Biochemist: A phenylalanine sits in a loop near the end of our target, bacterial D-ribose pyranase, and I want to know what suits the surface around it.

The target sequence is: MKKRGIINAQLAGLIAGLGHKDTFMIGDGGMPIPKGVEIVDLALCGGVPTFRQVMDAILDEAEIEQYTIANEIEEKNPELLTYIREKLPSAEGNMVPHTELKEMSRNVKFAVRTGEFTPYPNIILRAGVAFPA

The starting nanobody is: QLQLVESGGGLVQPGGSLRLSCEASGSISGILFMAWYRQAPGKQRELVAWIAIFGKTYYADSVKGRFTISRDNAKNTVYLQMNSLRPEDTAIYYCAADQYTDEDYEEHWGKGTPVTVSS

Predicted structure:
């Protein structure tokens, strides 16, 4: 048994397999599943796991150089926007209309579904190069 | 088709209270959250509060501590309890819902209920 970090075998394997500039998505519990994209479905029930819980676990193990989120998050979920910016202060942050984010999601290597049902909790992450602190 | 009908608006003196209601009917499956917005004359519509399907709430800073959003699932109704009203709370209040249908987000709006806070 792993002593720490991500213990879900599918997700742990996918995170370990990320190369520089690979992209993946973390999304809400209602997220449509793009054809051809591997899905890690972590949703147990409403609110479990939260977007933050999944983000925290992934960011503890993966270096992220860029993220993309929906413009709509700024008005409708400003607390989540604040969380994202605080967790990824060095990454390049991009904002696009939600419809464009949905189109971009077709090209990610995999998508992680959470149990989050608050507004616009969808993020596309691009893997960077890991550097020791 | 999702329908949203607001009620409970009116004229009230500063420091008073009102309770707004928004009843959802029709195709209510897939609602992620319901929200109250307001629009004062000559200003942009602004978000006041929302309540998500599993109970999490949000309030704009201008109304925190004075307004409470709640839901009665048996009646498919969301309420906005507005206490300690101020003249700057004067606006048309709109109920809105964001709904997942098939693969899209759809945003639905009520027609609004006017609130006037005046001495």
């Amino acid at each position: 048994m792993k002593k720490r970090g991500i213990i879900n075998a599918q997700l742990a394997g996918l995170i370990a397999g990320l190369g520089h500039k690979d992209t993946f998505m973390i999304g809400d519990g209602g997220m449509p599943i793009p054809k051809g994209v591997e899905i890690v479905d972590l949703a147990l029930c409403g609110g479990v796991p939260t977007f933050r819980q999944v983000m925290d676990a992934i960011l503890d193990e993966a270096e992220i150089e860029q993220y993309t989120i929906a413009n709509e998050i700024e008005e409708k979920n400003p607390e989540l926007l604040t969380y994202i910016r605080e967790k990824l202060p060095s990454a390049e942050g991009n904002m696009v209309p939600h419809t464009e984010l949905k189109e971009m999601s077709r090209n990610v290597k995999f998508a992680v579904r959470t149990g989050e049902f608050t507004p616009y909790p969808n993020i596309i992450l691009r893997a960077g190069v890991a550097f020791p602190a | 088709q999702l329908q949203l009908v607001e009620s409970g608006g009116g004229l009230v003196q500063p420091g008073g209270s009102l309770r707004l209601s928004c009843e959802a009917s029709g195709s209510i499956s897939g609602i992620l959250f319901m929200a109250w917005y307001r629009q004062a004359p000559g200003k942009q519509r602004e978000l006041v509060a929302w309540i998500a399907i599993f109970g999490k709430t949000y309030y704009a800073d201008s109304v925190k501590g004075r307004f409470t959003i709640s839901r009665d699932n048996a009646k498919n109704t969301v309420y906005l309890q507005m206490n300690s009203l101020r003249p700057e709370d004067t606006a048309i209040y709109y109920c809105a819902a964001d709904q997942y249908t098939d693969e899209d987000y759809e945003e639905h709006w009520g027609k609004g209920t006017p609130v006037t806070v005046s001495s």

Structural biologist: All the structures and binding outcomes here come from computation, and none is measured. Numbering runs sequentially along each chain, without an antibody scheme, and every mutation is in the binder.

Biochemist: Is it fair to say that Trp50 to Gln with Phe54 to Met, both in CDR2, outperforms the start?

Structural biologist: The start has no reliable placement on the target, so its contacts are unknown. This design is predicted to underperform it, and cannot be placed either.

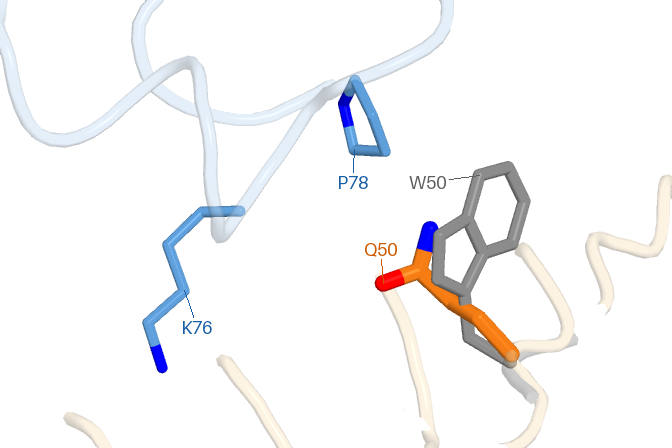
Trp50 to Gln near target Lys76 and Pro78, with the old binder overlaid on the new pose, the old side chain gray, the new orange and target residues blue. Each close-up shows one of several predicted models, with close polar atoms joined by dashes; the text goes by what most predictions agree on, which may be fewer bonds.

Biochemist: Does Lys56 to Tyr in CDR2, with Tyr105 to Asp in CDR3, damage binding?

Structural biologist: Yes, predicted binding suffers. With the pose uncertain before and after, no contact explains why.

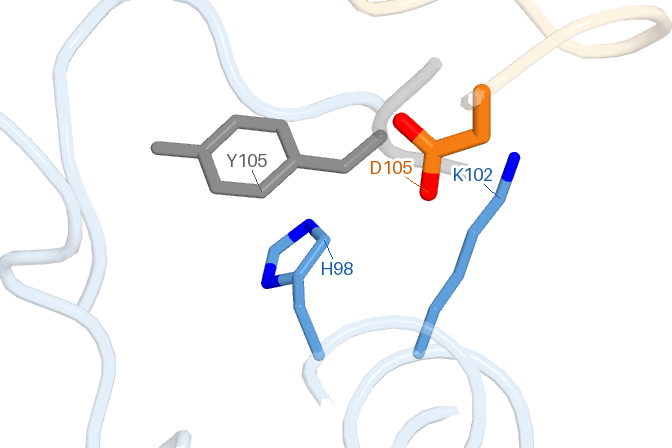
Tyr105 to Asp near target His98 and Lys102, with the old binder overlaid on the new pose.

Biochemist: With Asp98 to Arg in CDR3, would the binder hold on more firmly?

Structural biologist: No, less firmly in the model. The charge reversal leaves the placement unresolved.

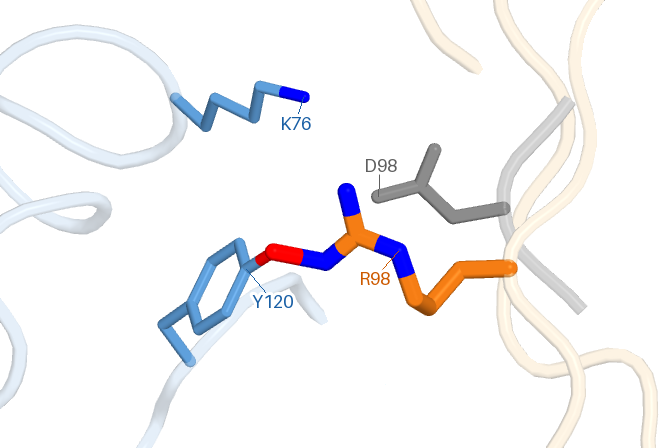
Asp98 to Arg near target Lys76 and Tyr120.

Biochemist: Suppose we introduce Tyr58 to Val in CDR2. What happens?

Structural biologist: Binding is expected to weaken, again without a dependable pose. The start remains our working design.

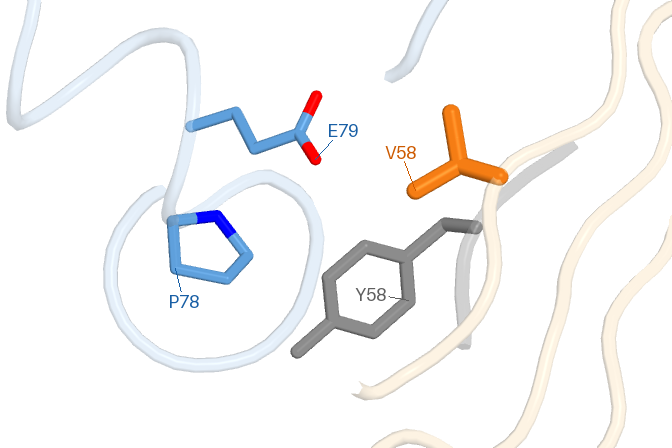
Tyr58 to Val near target Pro78 and Glu79.

Biochemist: Could Leu32 to Val and Phe33 to Leu, in CDR1, tighten the hold?

Structural biologist: Yes, the computed hold is tighter, and a credible pose appears. Binder Val32 rests against target Phe117, the loop phenylalanine, and binder Leu33 against target Pro119. Smaller hydrophobic side chains may fit this loop better, though neither mutation can take sole credit. Both enter the working design.

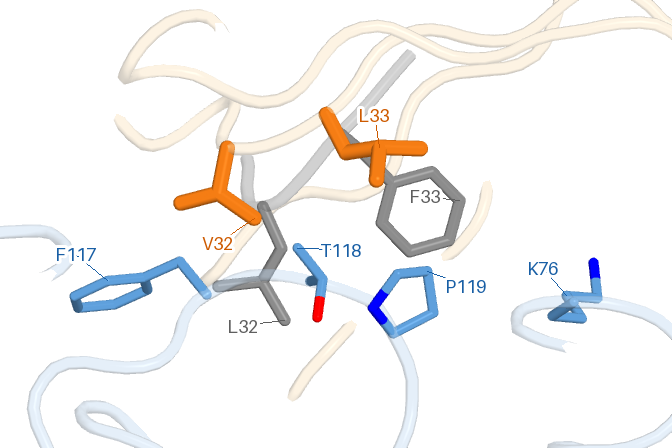
Leu32 to Val and Phe33 to Leu near target Lys76, Phe117, Thr118 and Pro119.

Biochemist: How would you classify binding after Phe54 to Met with Tyr100 to Arg?

Structural biologist: Binder Phe54 lies against target Gly46 and Phe117, while Tyr100, in CDR3, hydrogen-bonds to target Asp28 and touches Gly30. Predicted binding is essentially unchanged. The methionine and arginine keep only the glycine contacts, but binder Tyr105 now reaches target Gly30 and hydrogen-bonds to Asp28, perhaps compensating. Neither mutation is kept.

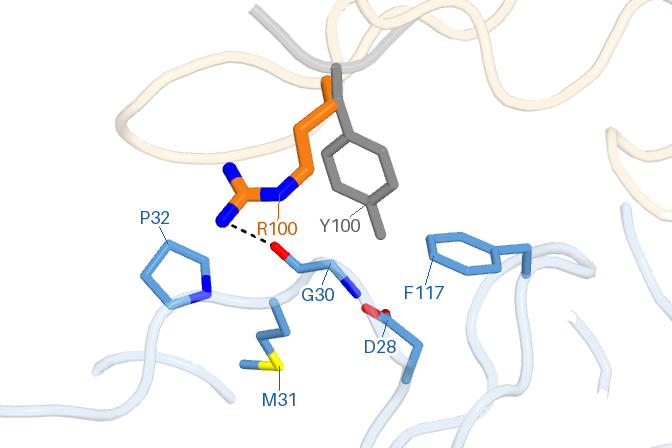
Tyr100 to Arg near target Asp28, Gly30 and Phe117.

Biochemist: Does Val32 to Phe with Tyr100 to Glu outperform the working design?

Structural biologist: The valine touches target Phe117, and the tyrosine target Asp28 and Gly30. The pair underperforms in the prediction and has no trustworthy pose. Phenylalanine may crowd the loop, or glutamate may repel the target's aspartate.

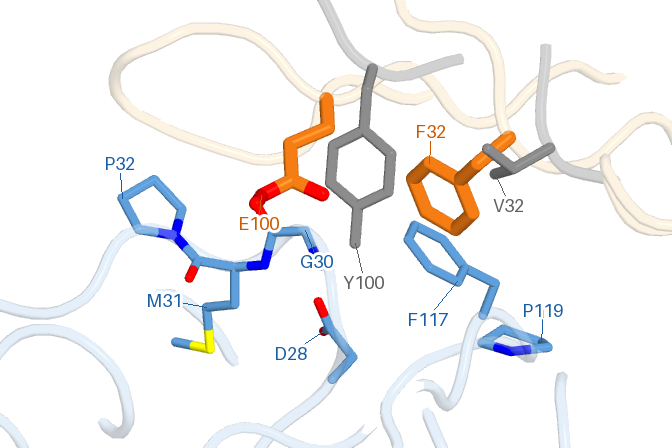
Val32 to Phe and Tyr100 to Glu near target Asp28, Gly30, Phe117 and Pro119.

Biochemist: Can you tell me whether Asp98 to Gly with Tyr100 to Glu harms the interface?

Structural biologist: The aspartate only grazes target Pro119, while the tyrosine bonds to target Asp28. Yes, modelled binding suffers badly, and the placement becomes uncertain. Both glutamate designs lose, consistent with charge repulsion, but neither isolates it, and glycine could also loosen CDR3.

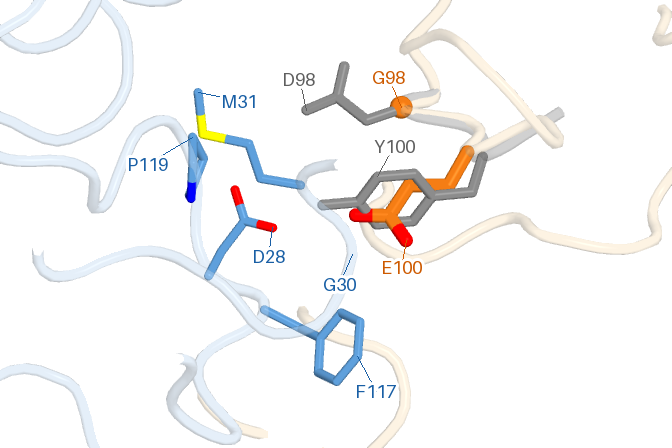
Asp98 to Gly and Tyr100 to Glu, overlaid on the earlier pose, near target Asp28, Gly30 and Pro119.

Biochemist: Would the grip be firmer with Trp50 to Leu and Asp98 to Ala?

Structural biologist: The tryptophan hydrogen-bonds to the backbone of target Lys76 and covers Thr118 and Pro119, which the aspartate also brushes. The predicted grip is far less firm, with no settled pose. Leucine has neither the indole's breadth nor its hydrogen-bond donor, a plausible cause, although the alanine may contribute.

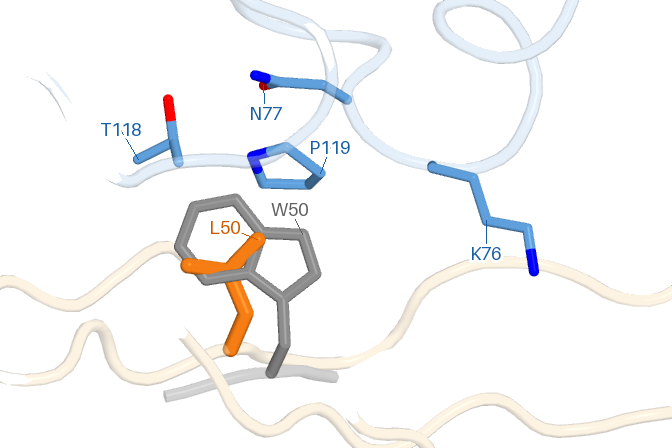
Trp50 to Leu near target Lys76, Asn77, Thr118 and Pro119.

Biochemist: Suppose the mutations are Phe54 to Asn and Tyr100 to Thr. What then?

Structural biologist: The first ring meets target Gly46 and Phe117, the second target Asp28 and Gly30. Binding is expected to weaken sharply, and the pose is unresolved. These short polar side chains may give up the rings' contacts without offering replacements.

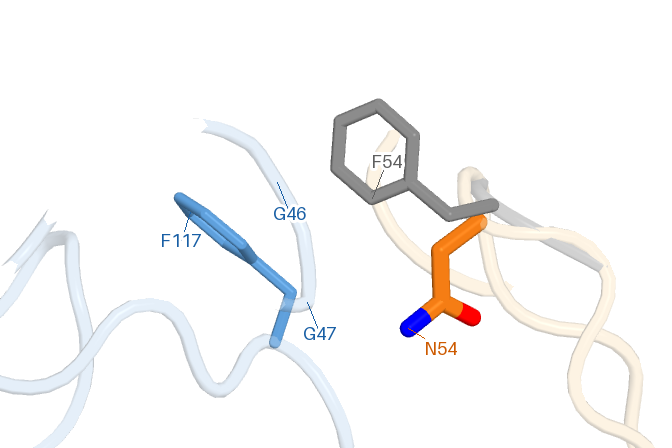
Phe54 to Asn, overlaid on the earlier pose, near target Gly46, Gly47 and Phe117.

Biochemist: Could Ile53 to Leu, in CDR2, give a tighter hold?

Structural biologist: The isoleucine leans on target Phe117. No, the computed hold stays similar. Leucine keeps that contact, as suits a similarly hydrophobic isomer. Elsewhere, binder Leu47 meets target Glu75 and binder Lys56 meets target Thr118, while target Lys76 trades a hydrogen bond with binder Tyr37 for a salt bridge with binder Asp98. These changes may cancel out, and the working design keeps isoleucine.

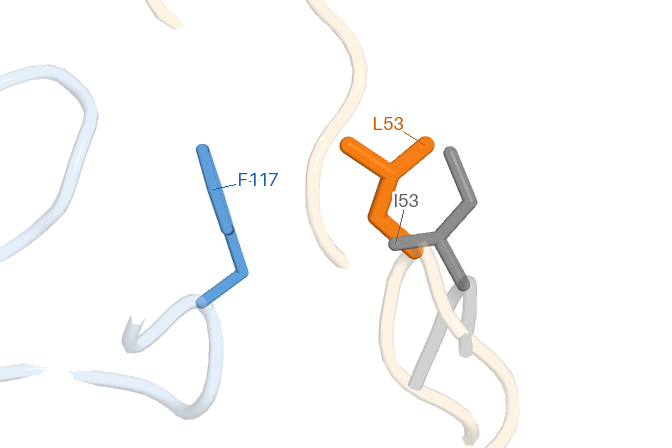
Ile53 to Leu beside target Phe117.

Biochemist: With Asp104 to Tyr and Glu107 to Gln, in CDR3, is binding increased, decreased or unchanged?

Structural biologist: The aspartate forms a salt bridge with target Lys102, and the glutamate another with target Lys76. Predicted binding is greatly decreased, with no reliable placement. Removing both negative partners of those lysines is the likely reason, though their shares cannot be separated.

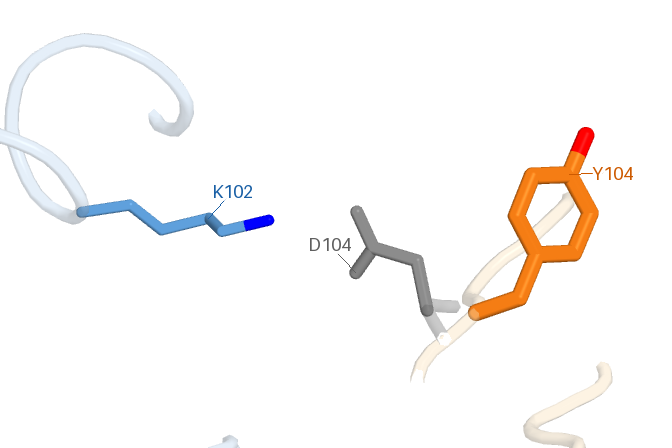
Asp104 to Tyr, overlaid on the earlier pose, near target Lys102.

Biochemist: Would you say Phe54 to Leu with Asp104 to Gln outperforms the working design?

Structural biologist: The ring contacts target Gly46 and Phe117, and the acid pairs with target Lys102. No, this design is computed to underperform by a wide margin, and its pose is doubtful. Losing the same salt bridge is one possibility, but the leucine could matter too.

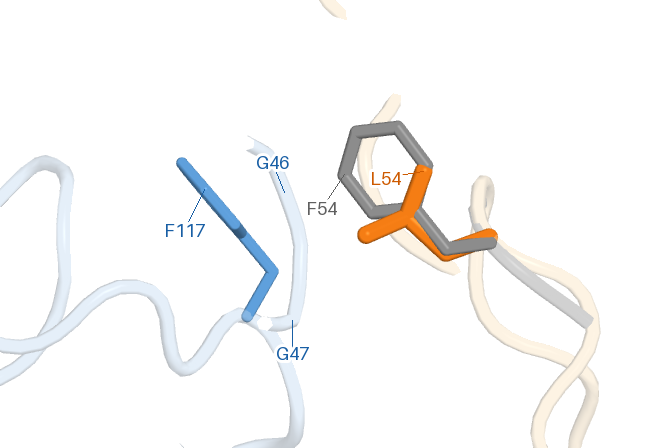
Phe54 to Leu, overlaid on the earlier pose, near target Gly46, Gly47 and Phe117.

Biochemist: Does Tyr105 to Arg damage the interface?

Structural biologist: That tyrosine just skims target Pro119. No, the mutation is predicted to benefit binding. Arginine hydrogen-bonds to the backbone of target Phe117 and Thr118, and binder Lys56 also gains contact with that threonine. A long side chain tipped with donors probably reaches carbonyls that the tyrosine leaves unused. Arg105 joins the working design.

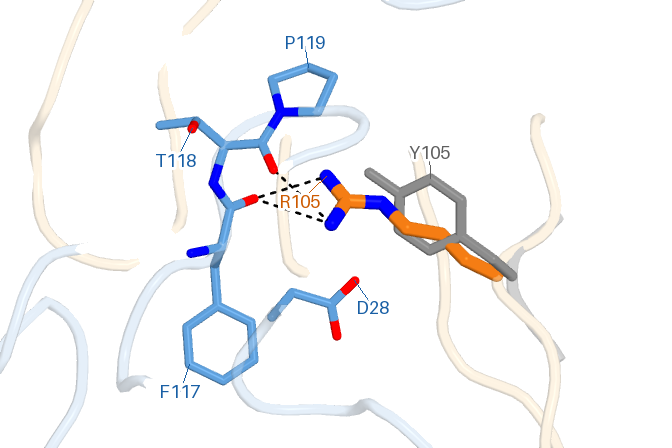
Tyr105 to Arg near target Asp28, Phe117, Thr118 and Pro119.

Biochemist: Given Tyr58 to Lys, would the binder hold more firmly?

Structural biologist: The ring lies across target Pro78 and Glu79, in a helix. No, far less firmly in the model, and no clear pose remains. Valine here also loses in the starting design, which suggests that a broad aromatic face matters more than a positive charge near the glutamate.

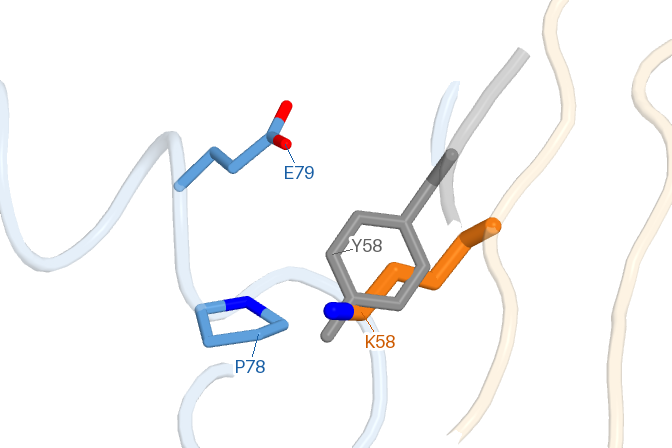
Tyr58 to Lys near target Pro78 and Glu79.

Biochemist: Suppose Ile53 to Leu comes in now, alongside binder Arg105. What happens?

Structural biologist: The isoleucine still touches target Phe117, and the prediction is for little change. This time leucine makes no steady target contact, so that packing may contribute little here. Isoleucine stays.

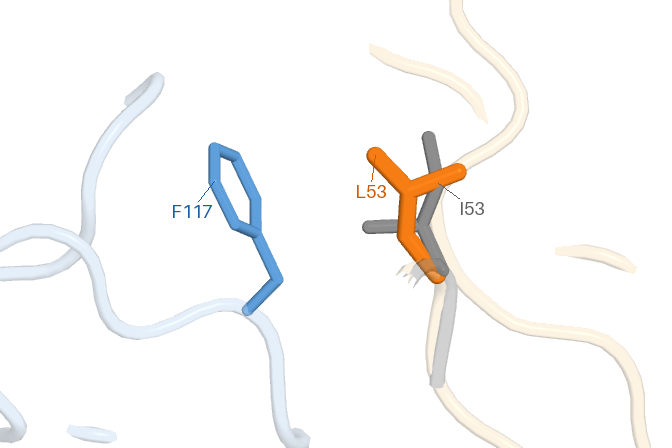
Ile53 to Leu with target Phe117.

Biochemist: Could Phe54 to Gly with Tyr100 to Gln tighten the hold?

Structural biologist: Both rings touch target Phe117. The phenylalanine also meets target Gly46, and the tyrosine meets target Gly30 and bonds to Asp28. Yes, the predicted hold is much tighter. Glutamine sits against target Gly30 and hydrogen-bonds to its backbone, while the new glycine only brushes target Gly46 and Gly47.

Nearby, binder Ala52 gains contact with target Thr118, binder Ile53 reaches target Gly46, and binder Lys56 forms a salt bridge with target Glu79. Glycine may let CDR2 settle closer while glutamine has the reach to anchor CDR3, but the credit belongs to the pair. Both are carried forward.

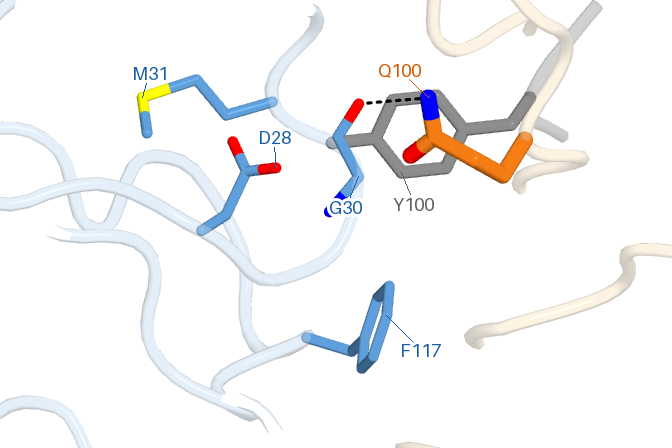
Tyr100 to Gln near target Asp28, Gly30, Met31 and Phe117.

Biochemist: How do you classify binding with Leu33 to Ile and Gly54 to Ser?

Structural biologist: The leucine rests on target Pro119, and the glycine grazes target Gly46 and Gly47. Computed binding is greatly decreased. Isoleucine touches target Thr118 and Pro119, and serine keeps the glancing contacts, but the pose shifts. Binder Arg105 gains a salt bridge with target Asp28, while binder Ile53 leaves target Gly46 and framework Lys64 loses its bridge to target Glu79. Added bulk near the backbone at either position may displace the binder. Neither mutation is kept.

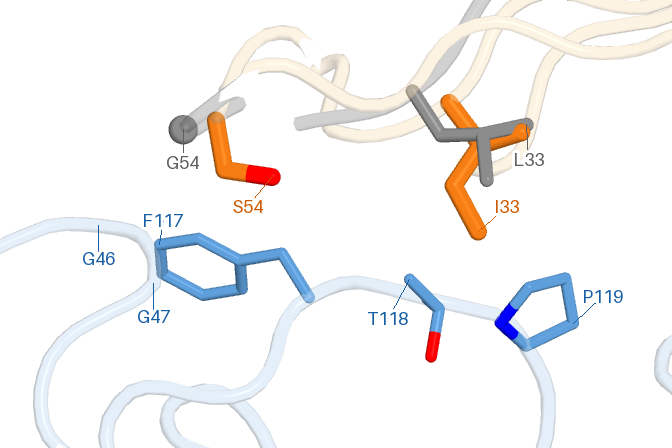
Leu33 to Ile and Gly54 to Ser near target Gly46, Gly47, Phe117, Thr118 and Pro119.

Biochemist: Which design comes out best overall?

Structural biologist: The one carrying Leu32 to Val, Phe33 to Leu, Phe54 to Gly, Tyr100 to Gln and Tyr105 to Arg. It is predicted to bind far better than the start, with a confidently modelled interface.

Its sequence is: QLQLVESGGGLVQPGGSLRLSCEASGSISGIVLMAWYRQAPGKQRELVAWIAIGGKTYYADSVKGRFTISRDNAKNTVYLQMNSLRPEDTAIYYCAADQQTDEDREEHWGKGTPVTVSS

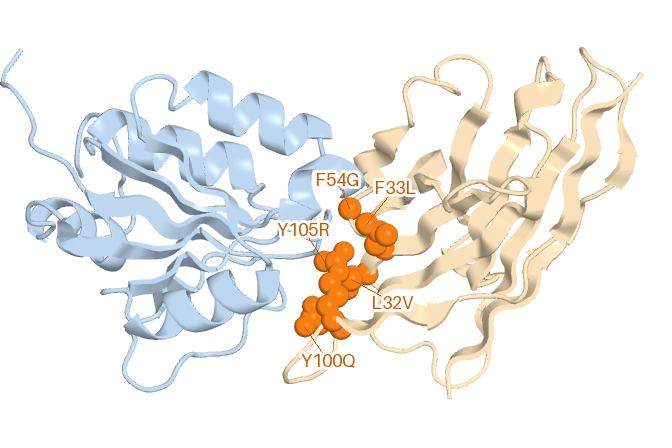
The final complex, with the target pale blue, the binder pale orange and side chains that differ from the start as orange spheres.

Biochemist: So what does this target want from a binder?

Structural biologist: On the target loop from Phe117 to Pro119, the predictions favor modest hydrophobic side chains, namely binder Val32, Leu33, Ala52 and Ile53, with Arg105 bonding to the loop's backbone. They favor aromatics at binder Trp50, which spans that loop and target Lys76, and at binder Tyr58, over target Pro78 and Glu79. Binder Gly54 and Gln100 are favored together, beside target Gly46 and Gly30 respectively.

The favored charges are complementary. Target Lys76 pairs with binder Glu107, supported by framework Tyr37 and Leu47, and target Glu79 pairs with binder Lys56 and Lys64. Binder Asp104 seems worth keeping, although its earlier bridge to target Lys102 is not among the final contacts.

In the binder, the predictions argue most directly against replacing the ring at position 58. More tentatively, since these mutations come in pairs, they discourage losing Trp50, neutralizing the CDR3 acids, putting glutamate at 100 or phenylalanine at 32, and combining isoleucine at 33 with serine at 54.